# Substitutions in a minibinder against a CENP-V/GFA domain-containing protein

The target was a CENP-V/GFA domain-containing protein from Alphaproteobacteria.

Target sequence, possibly a single domain of the protein: MGAELTGGCGCGALRYRLKSGPMIVHCCHCKDCQRQTGSAFVINAVIERDNIEIRQGATVVYSMPTESCGPHDLYRCEDCGSTVWSDYGRRETMVFLRAGTLDEPDRLPPDVHIFTRSKLPWVEIPAEIPAFDIFYSSVEEFWPAGAMMRRRALGF

Starting minibinder sequence: GKTLAEQLREYIDVEKGTFDPEKVKELIKEEAALHGAHISKDDVEVLLKNMLPDISPEDLKRVVDLFN

Computed backbone of the complex, before any changes:
């Protein structure tokens, strides 16, 4: 990896670095993402939990019940409550890093936009970026080969 | 592994007696969660038409009605 990817919470107490780039970066426009963040979308960098190294501070887990697939665990700075990643369905080994908490979030642009059927009307998606009204139909066809190897190594 | 479409086809065929409403709900909700997202009833209708473009109107309604 070139220059190290680092990030943290809003208050500065929690600092992390990534041991690798993510497997894929989603921009999710679903209504749950909008409500959960109070924003138009969430940018999730899908990555192995073991590739996130905490350098400073600690996280606490806030478990949000869901109607669908078990809890949505939000990993938040214990001091300020900034959410830095989430684990949907307690998979534990594959997490959704909030790309907006990176020091240089412009280094991880979305590879794909999903749930665009609920995209807010004033948000524009660049025409060259793949976009799906729900999500892509095949992970194997859509994910780069290297990312698929990493996913399979986790058992997904 | 099986795609979502392949898995759904195993559990939505009323004519073959394979319809399993709890399994169908779980498959759809778990797939959305693997993308980091929650799926609504209206999203399910769109997803099914995308994944199973030949789905009958009866089967489509039956699955969509499993969601609130």

All structures and effects on binding were computed, not measured.

## Helix 2, helix 3 and the loops

The first mutant made two substitutions in the starting design, which served as the parent. Binder A33, in helix 2, lay against target C69 and Y88, while A37, in the following loop, rested on target F115. The mutant was A33R/A37M; predicted target binding was greatly diminished. No reliable bound arrangement emerged, so there were no new contacts to examine. Either long side chain may have crowded a space that suited alanine, but the pair could not show which was responsible. Neither was kept.

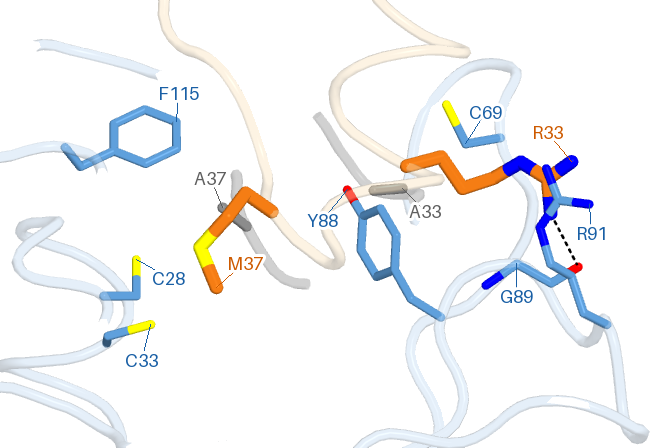
A33R/A37M near target C69, Y88, R91 and F115, with old side chains in gray, new ones in orange and target residues in blue. These views use one predicted model apiece and draw its polar contacts as dashes; the text goes by what most predictions agree on, which may be fewer bonds.

Consider V46D/N50Y, in helix 3. Binder V46 had packed against target R117 and I134, and N50 had formed a hydrogen bond with target D133. Relative to the parent, the predicted affinity was sharply lowered, and the mutant was set aside. Its position on the target was uncertain. Aspartate may have put a charge against nonpolar target I134, or tyrosine may have been too large to reproduce the hydrogen bond of asparagine.

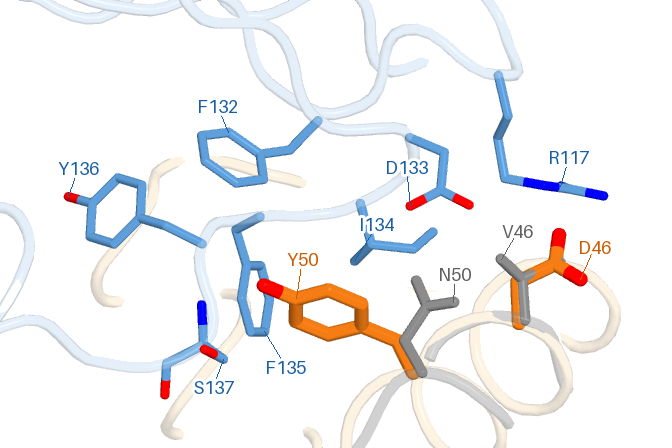
V46D/N50Y laid onto the parent's pose, near target R117, D133, I134 and F135.

E30D shortened the helix 2 glutamate that formed a salt bridge with target R91. In the prediction, it seemed to leave affinity intact. Binder D30 still paired with target R91 and also touched target C69. The salt bridge apparently tolerated the loss of a methylene group, perhaps because arginine is long and flexible enough to adjust. With no clear gain, the parent retained E30.

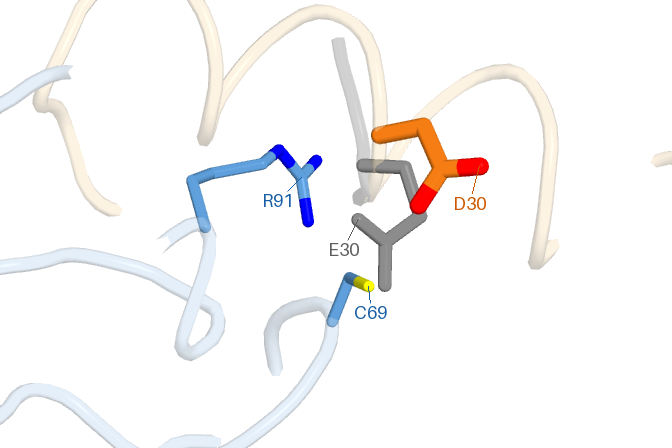
E30D beside target C69 and R91.

E30K/A37E reversed the charge facing target R91 and put an acid in place of the loop alanine on target F115. It was expected to weaken binding severely and was not kept. The complex could not be modelled with confidence. Lysine could have repelled the arginine, and glutamate could have paid a heavy price for shedding water beside an aromatic ring. Either might have been enough.

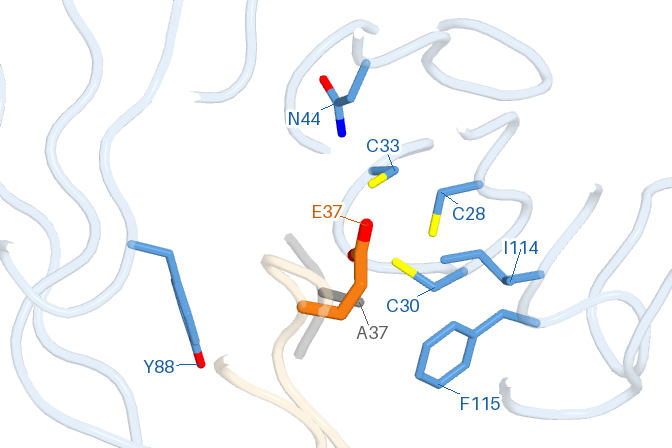
The A37E substitution, with target C28, C30, Y88 and F115 among the surrounding residues.

T3S removed a methyl group from a residue in the binder's N-terminal loop that had no consistent contact with the target. Introducing it kept the predicted affinity about where it was. Serine found no steady partner either, which suggested that the methyl group mattered little. The parent kept T3.

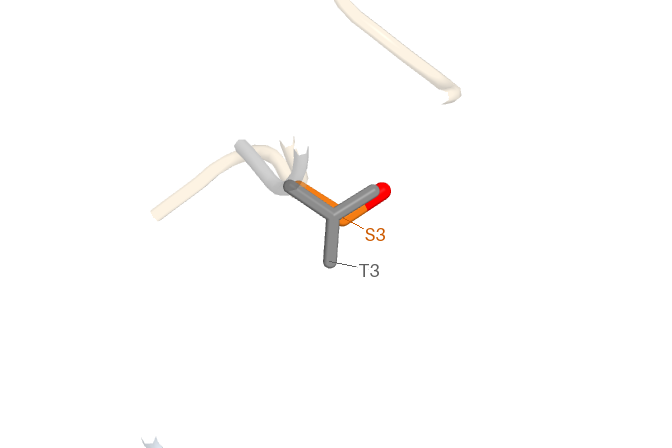
T3S in the binder, with no target residue close enough to be drawn.

## The end of helix 2 and the connecting loop

Binder A37, the loop residue on target F115, was next exchanged for a branched, nonpolar side chain. The mutant was A37V; computed target binding was preserved. V37 reached target F135 as well as F115, and both V37 and binder H38 made backbone hydrogen bonds to target Y88. Meanwhile, binder H35 lost its backbone hydrogen bond to target H26, and H38 left target D32. The loop appeared to accommodate valine by trading contacts for others of similar worth. Alanine stayed.

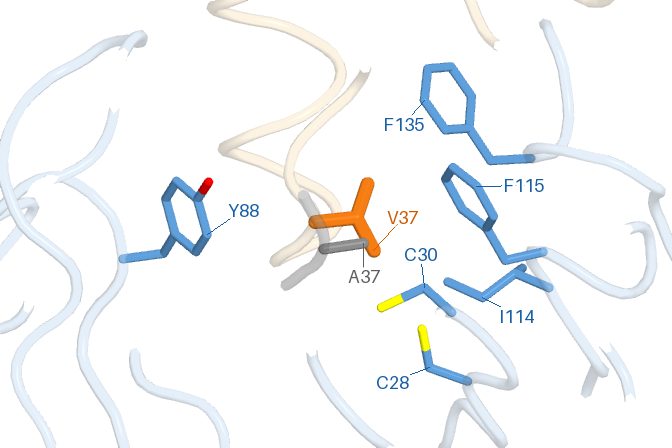
A37V near target Y88, I114, F115 and F135.

Consider A32L/I39T. Binder A32, in helix 2, only grazed target F135, and loop residue I39 lay at the edge of contact with target F115 and I134. Compared with the parent, the predicted affinity was much lower, and the pair was dropped. There was no dependable model of the complex, and the faint original contacts did not explain so large a loss. Added bulk at position 32 or added polarity at 39 might have disturbed the binder's own packing.

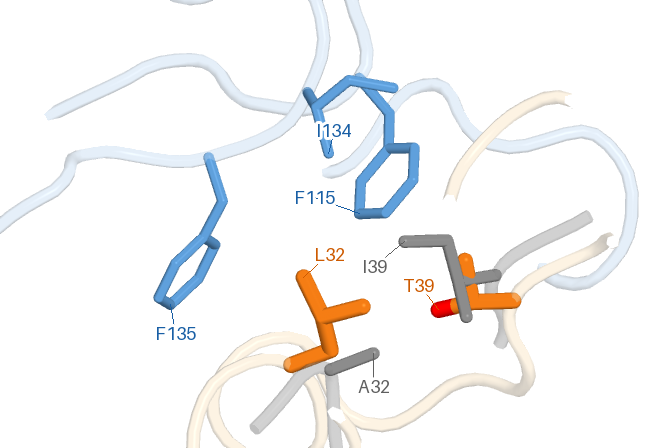
A32L/I39T with target F115, I134 and F135.

I39L/D43S changed the same lightly engaged isoleucine along with D43 in helix 3, which sat against target F115 and I134 and formed a salt bridge with target R117. The pair seemed to diminish the modelled affinity greatly and was rejected. No trustworthy placement was found. Serine could not have supplied the charge for that bridge, a plausible cause, although the different branching of leucine might also have reshaped the loop.

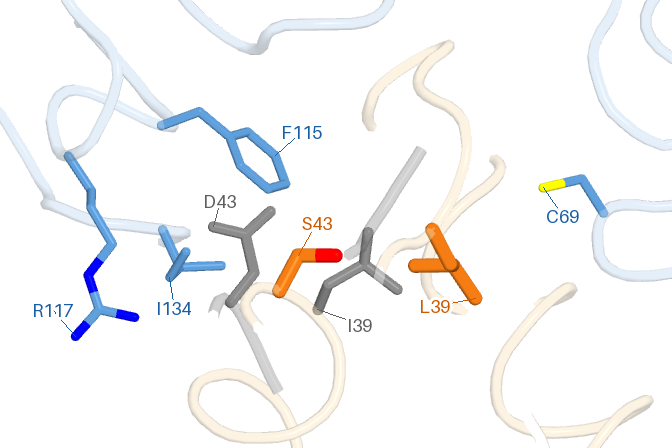
I39L/D43S with target C69, F115, R117 and I134.

H35S removed a ring from the end of helix 2. Binder H35 had nestled among target H26, F135 and Y136, with a backbone hydrogen bond to H26. The substitution was expected to weaken binding, so histidine remained. S35 kept the hydrogen bond but lost the packing. Elsewhere, binder L4 gained a backbone hydrogen bond with target S137 and binder N68 met target E67, without making up the loss. The ring's contact with its aromatic neighbours was therefore probably a large part of this position's value.

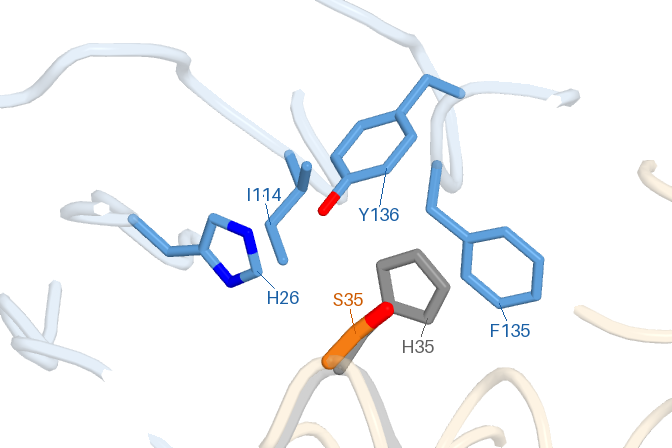
H35S among target H26, I114, F135 and Y136.

G36V/V46A enlarged one residue and trimmed another. Binder G36, in the loop, brushed target C33, N44, Y88 and F96, while V46 leaned on target R117 and I134. Introducing the pair lowered the predicted affinity drastically, and the parent stood. The bound arrangement was unresolved. Glycine fits tight spaces and backbone angles that valine disfavors, so the loop may have been distorted, but reduced packing at position 46 could also have contributed.

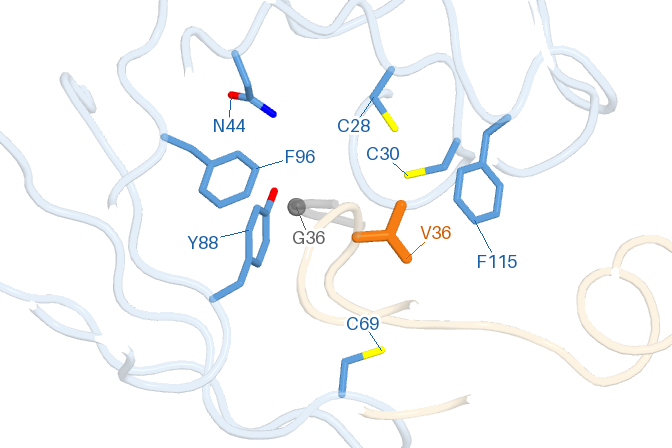
The G36V substitution near target N44, Y88, F96 and F115.

## Around target R91, F115 and F135

Binder A33, lying against target C69 and Y88, was then given an acidic side chain. The mutant was A33E; predicted target binding was enhanced, and it became the new parent. E33 retained the alanine's contacts, packed along target R91 and formed a salt bridge with it, and made a hydrogen bond to the backbone of target G70. Binder K29 also came to rest on target C69. The site evidently had room for more than a methyl group, and a negative charge likely suited the neighbouring arginine.

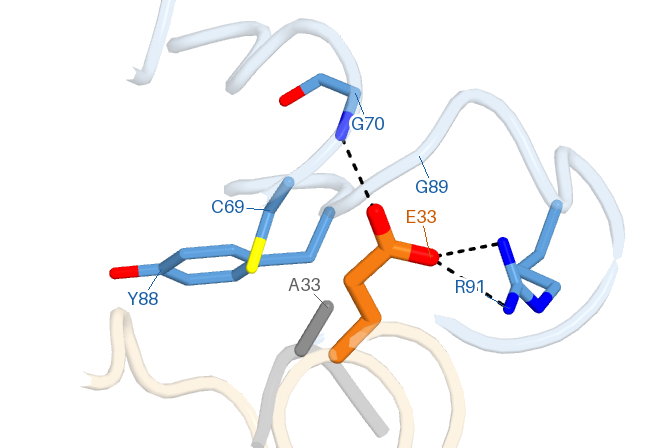
A33E with target C69, G70, Y88, G89 and R91.

Consider E30A/H35Y, made in the parent carrying E33. Here binder E30 only skimmed target R91, while H35 still packed among target H26, F135 and Y136 and made its backbone hydrogen bond to H26. Relative to this parent, the computed affinity was greatly lowered, and neither substitution was adopted. A30 remained in marginal contact with target R91. Y35 kept the aromatic neighbours, added target I114 and bonded to the backbone of target Y136, but no longer to H26. Binder G1 lost a backbone hydrogen bond to target E140, and K29 parted from target C69. Accommodating the tyrosine hydroxyl may have shifted the binder, or the charge of E30 may have mattered even without close contact.

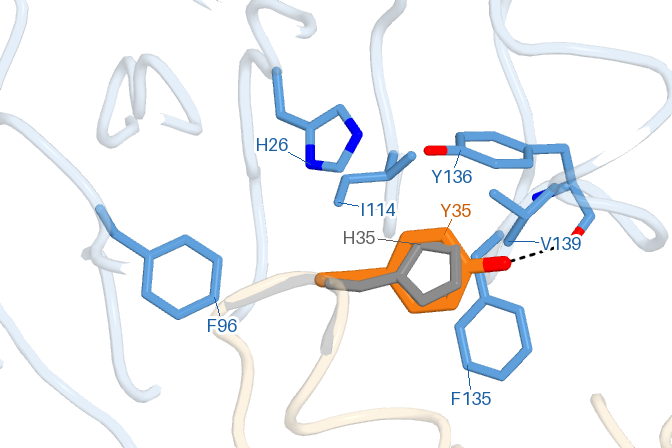
The H35Y substitution near target H26, I114, F135 and Y136.

E33R reversed the charge of the glutamate that engaged target C69, G70, Y88 and R91. It seemed to diminish the predicted affinity and was discarded. R33 touched only target Y88, losing both the salt bridge and the hydrogen bond. Binder E30 resumed its salt bridge with target R91, but this did not compensate. The result fitted a preference for negative over positive charge beside that arginine.

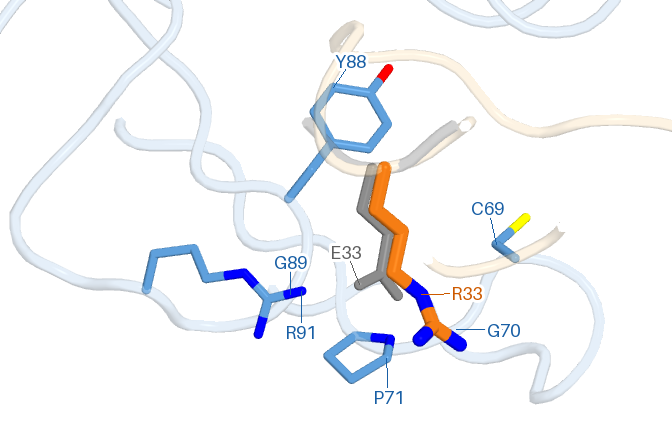
E33R near target C69, G70, Y88 and R91.

E33D kept the charge but shortened the side chain that reached target R91 and the backbone of G70. It was expected to leave binding much as it was, and the parent retained E33. Yet D33, like R33, touched only target Y88. Binder G1 also lost its hydrogen bond to target E140, and L4 its contact with target F135. The contacts alone did not explain the tie. Taken together, the variants at position 33 suggested that negative charge near target R91 mattered more than a particular salt bridge or hydrogen bond, since charges attract beyond touching distance.

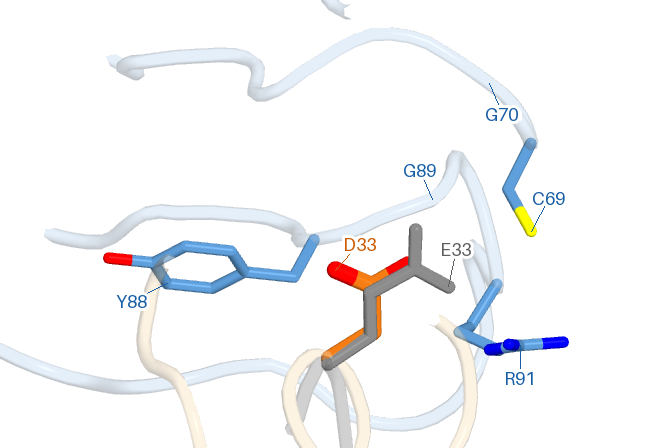
E33D with target C69, G70, Y88, G89 and R91.

H35F placed a nonpolar ring where binder histidine sat among target H26, F135 and Y136. Introducing it kept the modelled affinity about level, and the parent was unchanged. F35 held those packing contacts and added target I114, although the backbone hydrogen bond to target H26 disappeared, as did the contact of binder K29 with target C69. Serine had kept the bond without the ring and fared worse, whereas phenylalanine kept a ring without the bond and tied. Aromatic packing thus seemed the more important feature. Tyrosine, tried only alongside E30A, remained an open question.

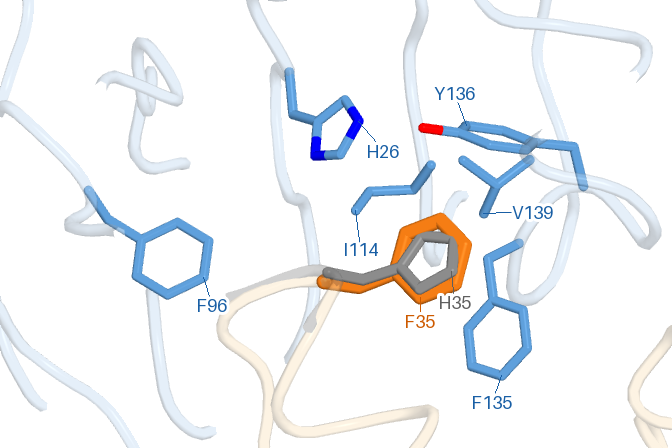
H35F near target H26, I114, F135 and Y136.

The methyl group of binder A37, which rested on target F115, was removed next. The mutant was A37G; predicted target binding was greatly diminished, and alanine was retained. G37 made only glancing contact with target C28, C30, Y88 and F115, and binder E33 lost its hydrogen bond to target G70. Because valine had been tolerated, the position probably needed a small nonpolar side chain. A glycine directly after binder G36 may also have made the loop too flexible.

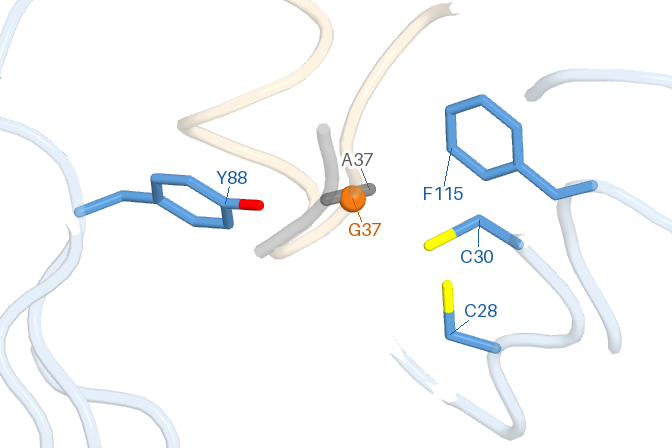
A37G with target C28, C30, Y88 and F115.

T3S/E31Q combined substitutions in the N-terminal loop and helix 2. In this parent, binder T3 lightly brushed target S137 and S138, and E31 lay against target F135. The pair seemed to enhance the predicted affinity and was carried forward. S3 and Q31 made the same contacts as their predecessors, while binder E30 regained its salt bridge with target R91. T3S alone had been neutral, which pointed to E31Q, although that comparison used the earlier parent. A neutral amide is probably easier to place against phenylalanine than a carboxylate, and removing a charge beside E30 may have helped that residue settle.

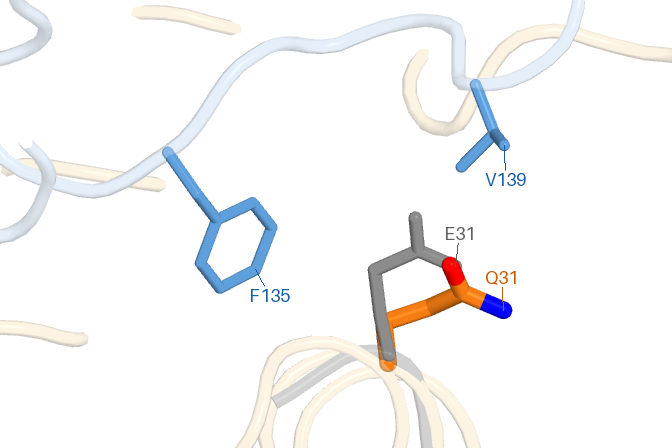
The E31Q substitution beside target F135 and V139.

## The whole interface

The best design overall carried T3S/E31Q/A33E. It was predicted to bind far better than the starting design, and its interface was modelled with confidence.

Final sequence: GKSLAEQLREYIDVEKGTFDPEKVKELIKEQAELHGAHISKDDVEVLLKNMLPDISPEDLKRVVDLFN

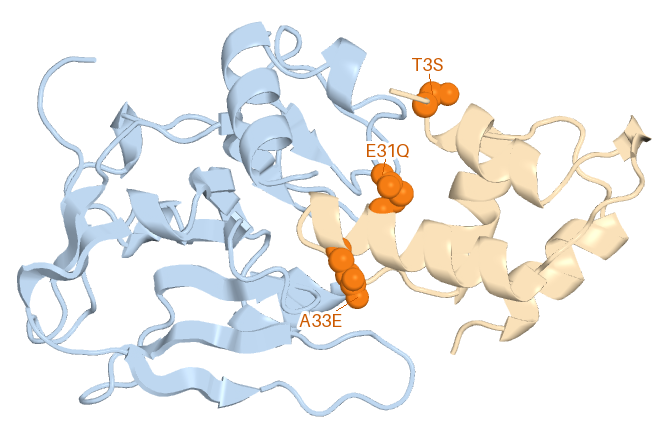
The final complex, with the target in pale blue, the binder in pale orange and the side chains of T3S/E31Q/A33E as orange spheres.

The predictions favored acidic side chains facing the target's arginines and uncharged ones on its aromatic surface. Near target R91, binder position 33 did best with glutamate or aspartate, and either acid served at position 30. Against target F135, glutamine appeared preferable to glutamate at binder position 31. Position 35 called for a histidine or phenylalanine ring among target H26, F135 and Y136, and position 37 for alanine or valine on target F115. In helix 3, binder D43 paired with target R117, V46 and L47 covered target I134, and N50 bonded to target D133, although none of these was tested alone.

The clearest things to avoid were arginine at binder position 33, serine in place of the ring at 35, and glycine at 37. With less certainty, because they came in pairs, the predictions also disfavored loss of the acid at 30 or 43, added bulk at 32, 36 or 50, tyrosine at 35, a long or charged side chain at 37, and replacement of I39 or V46.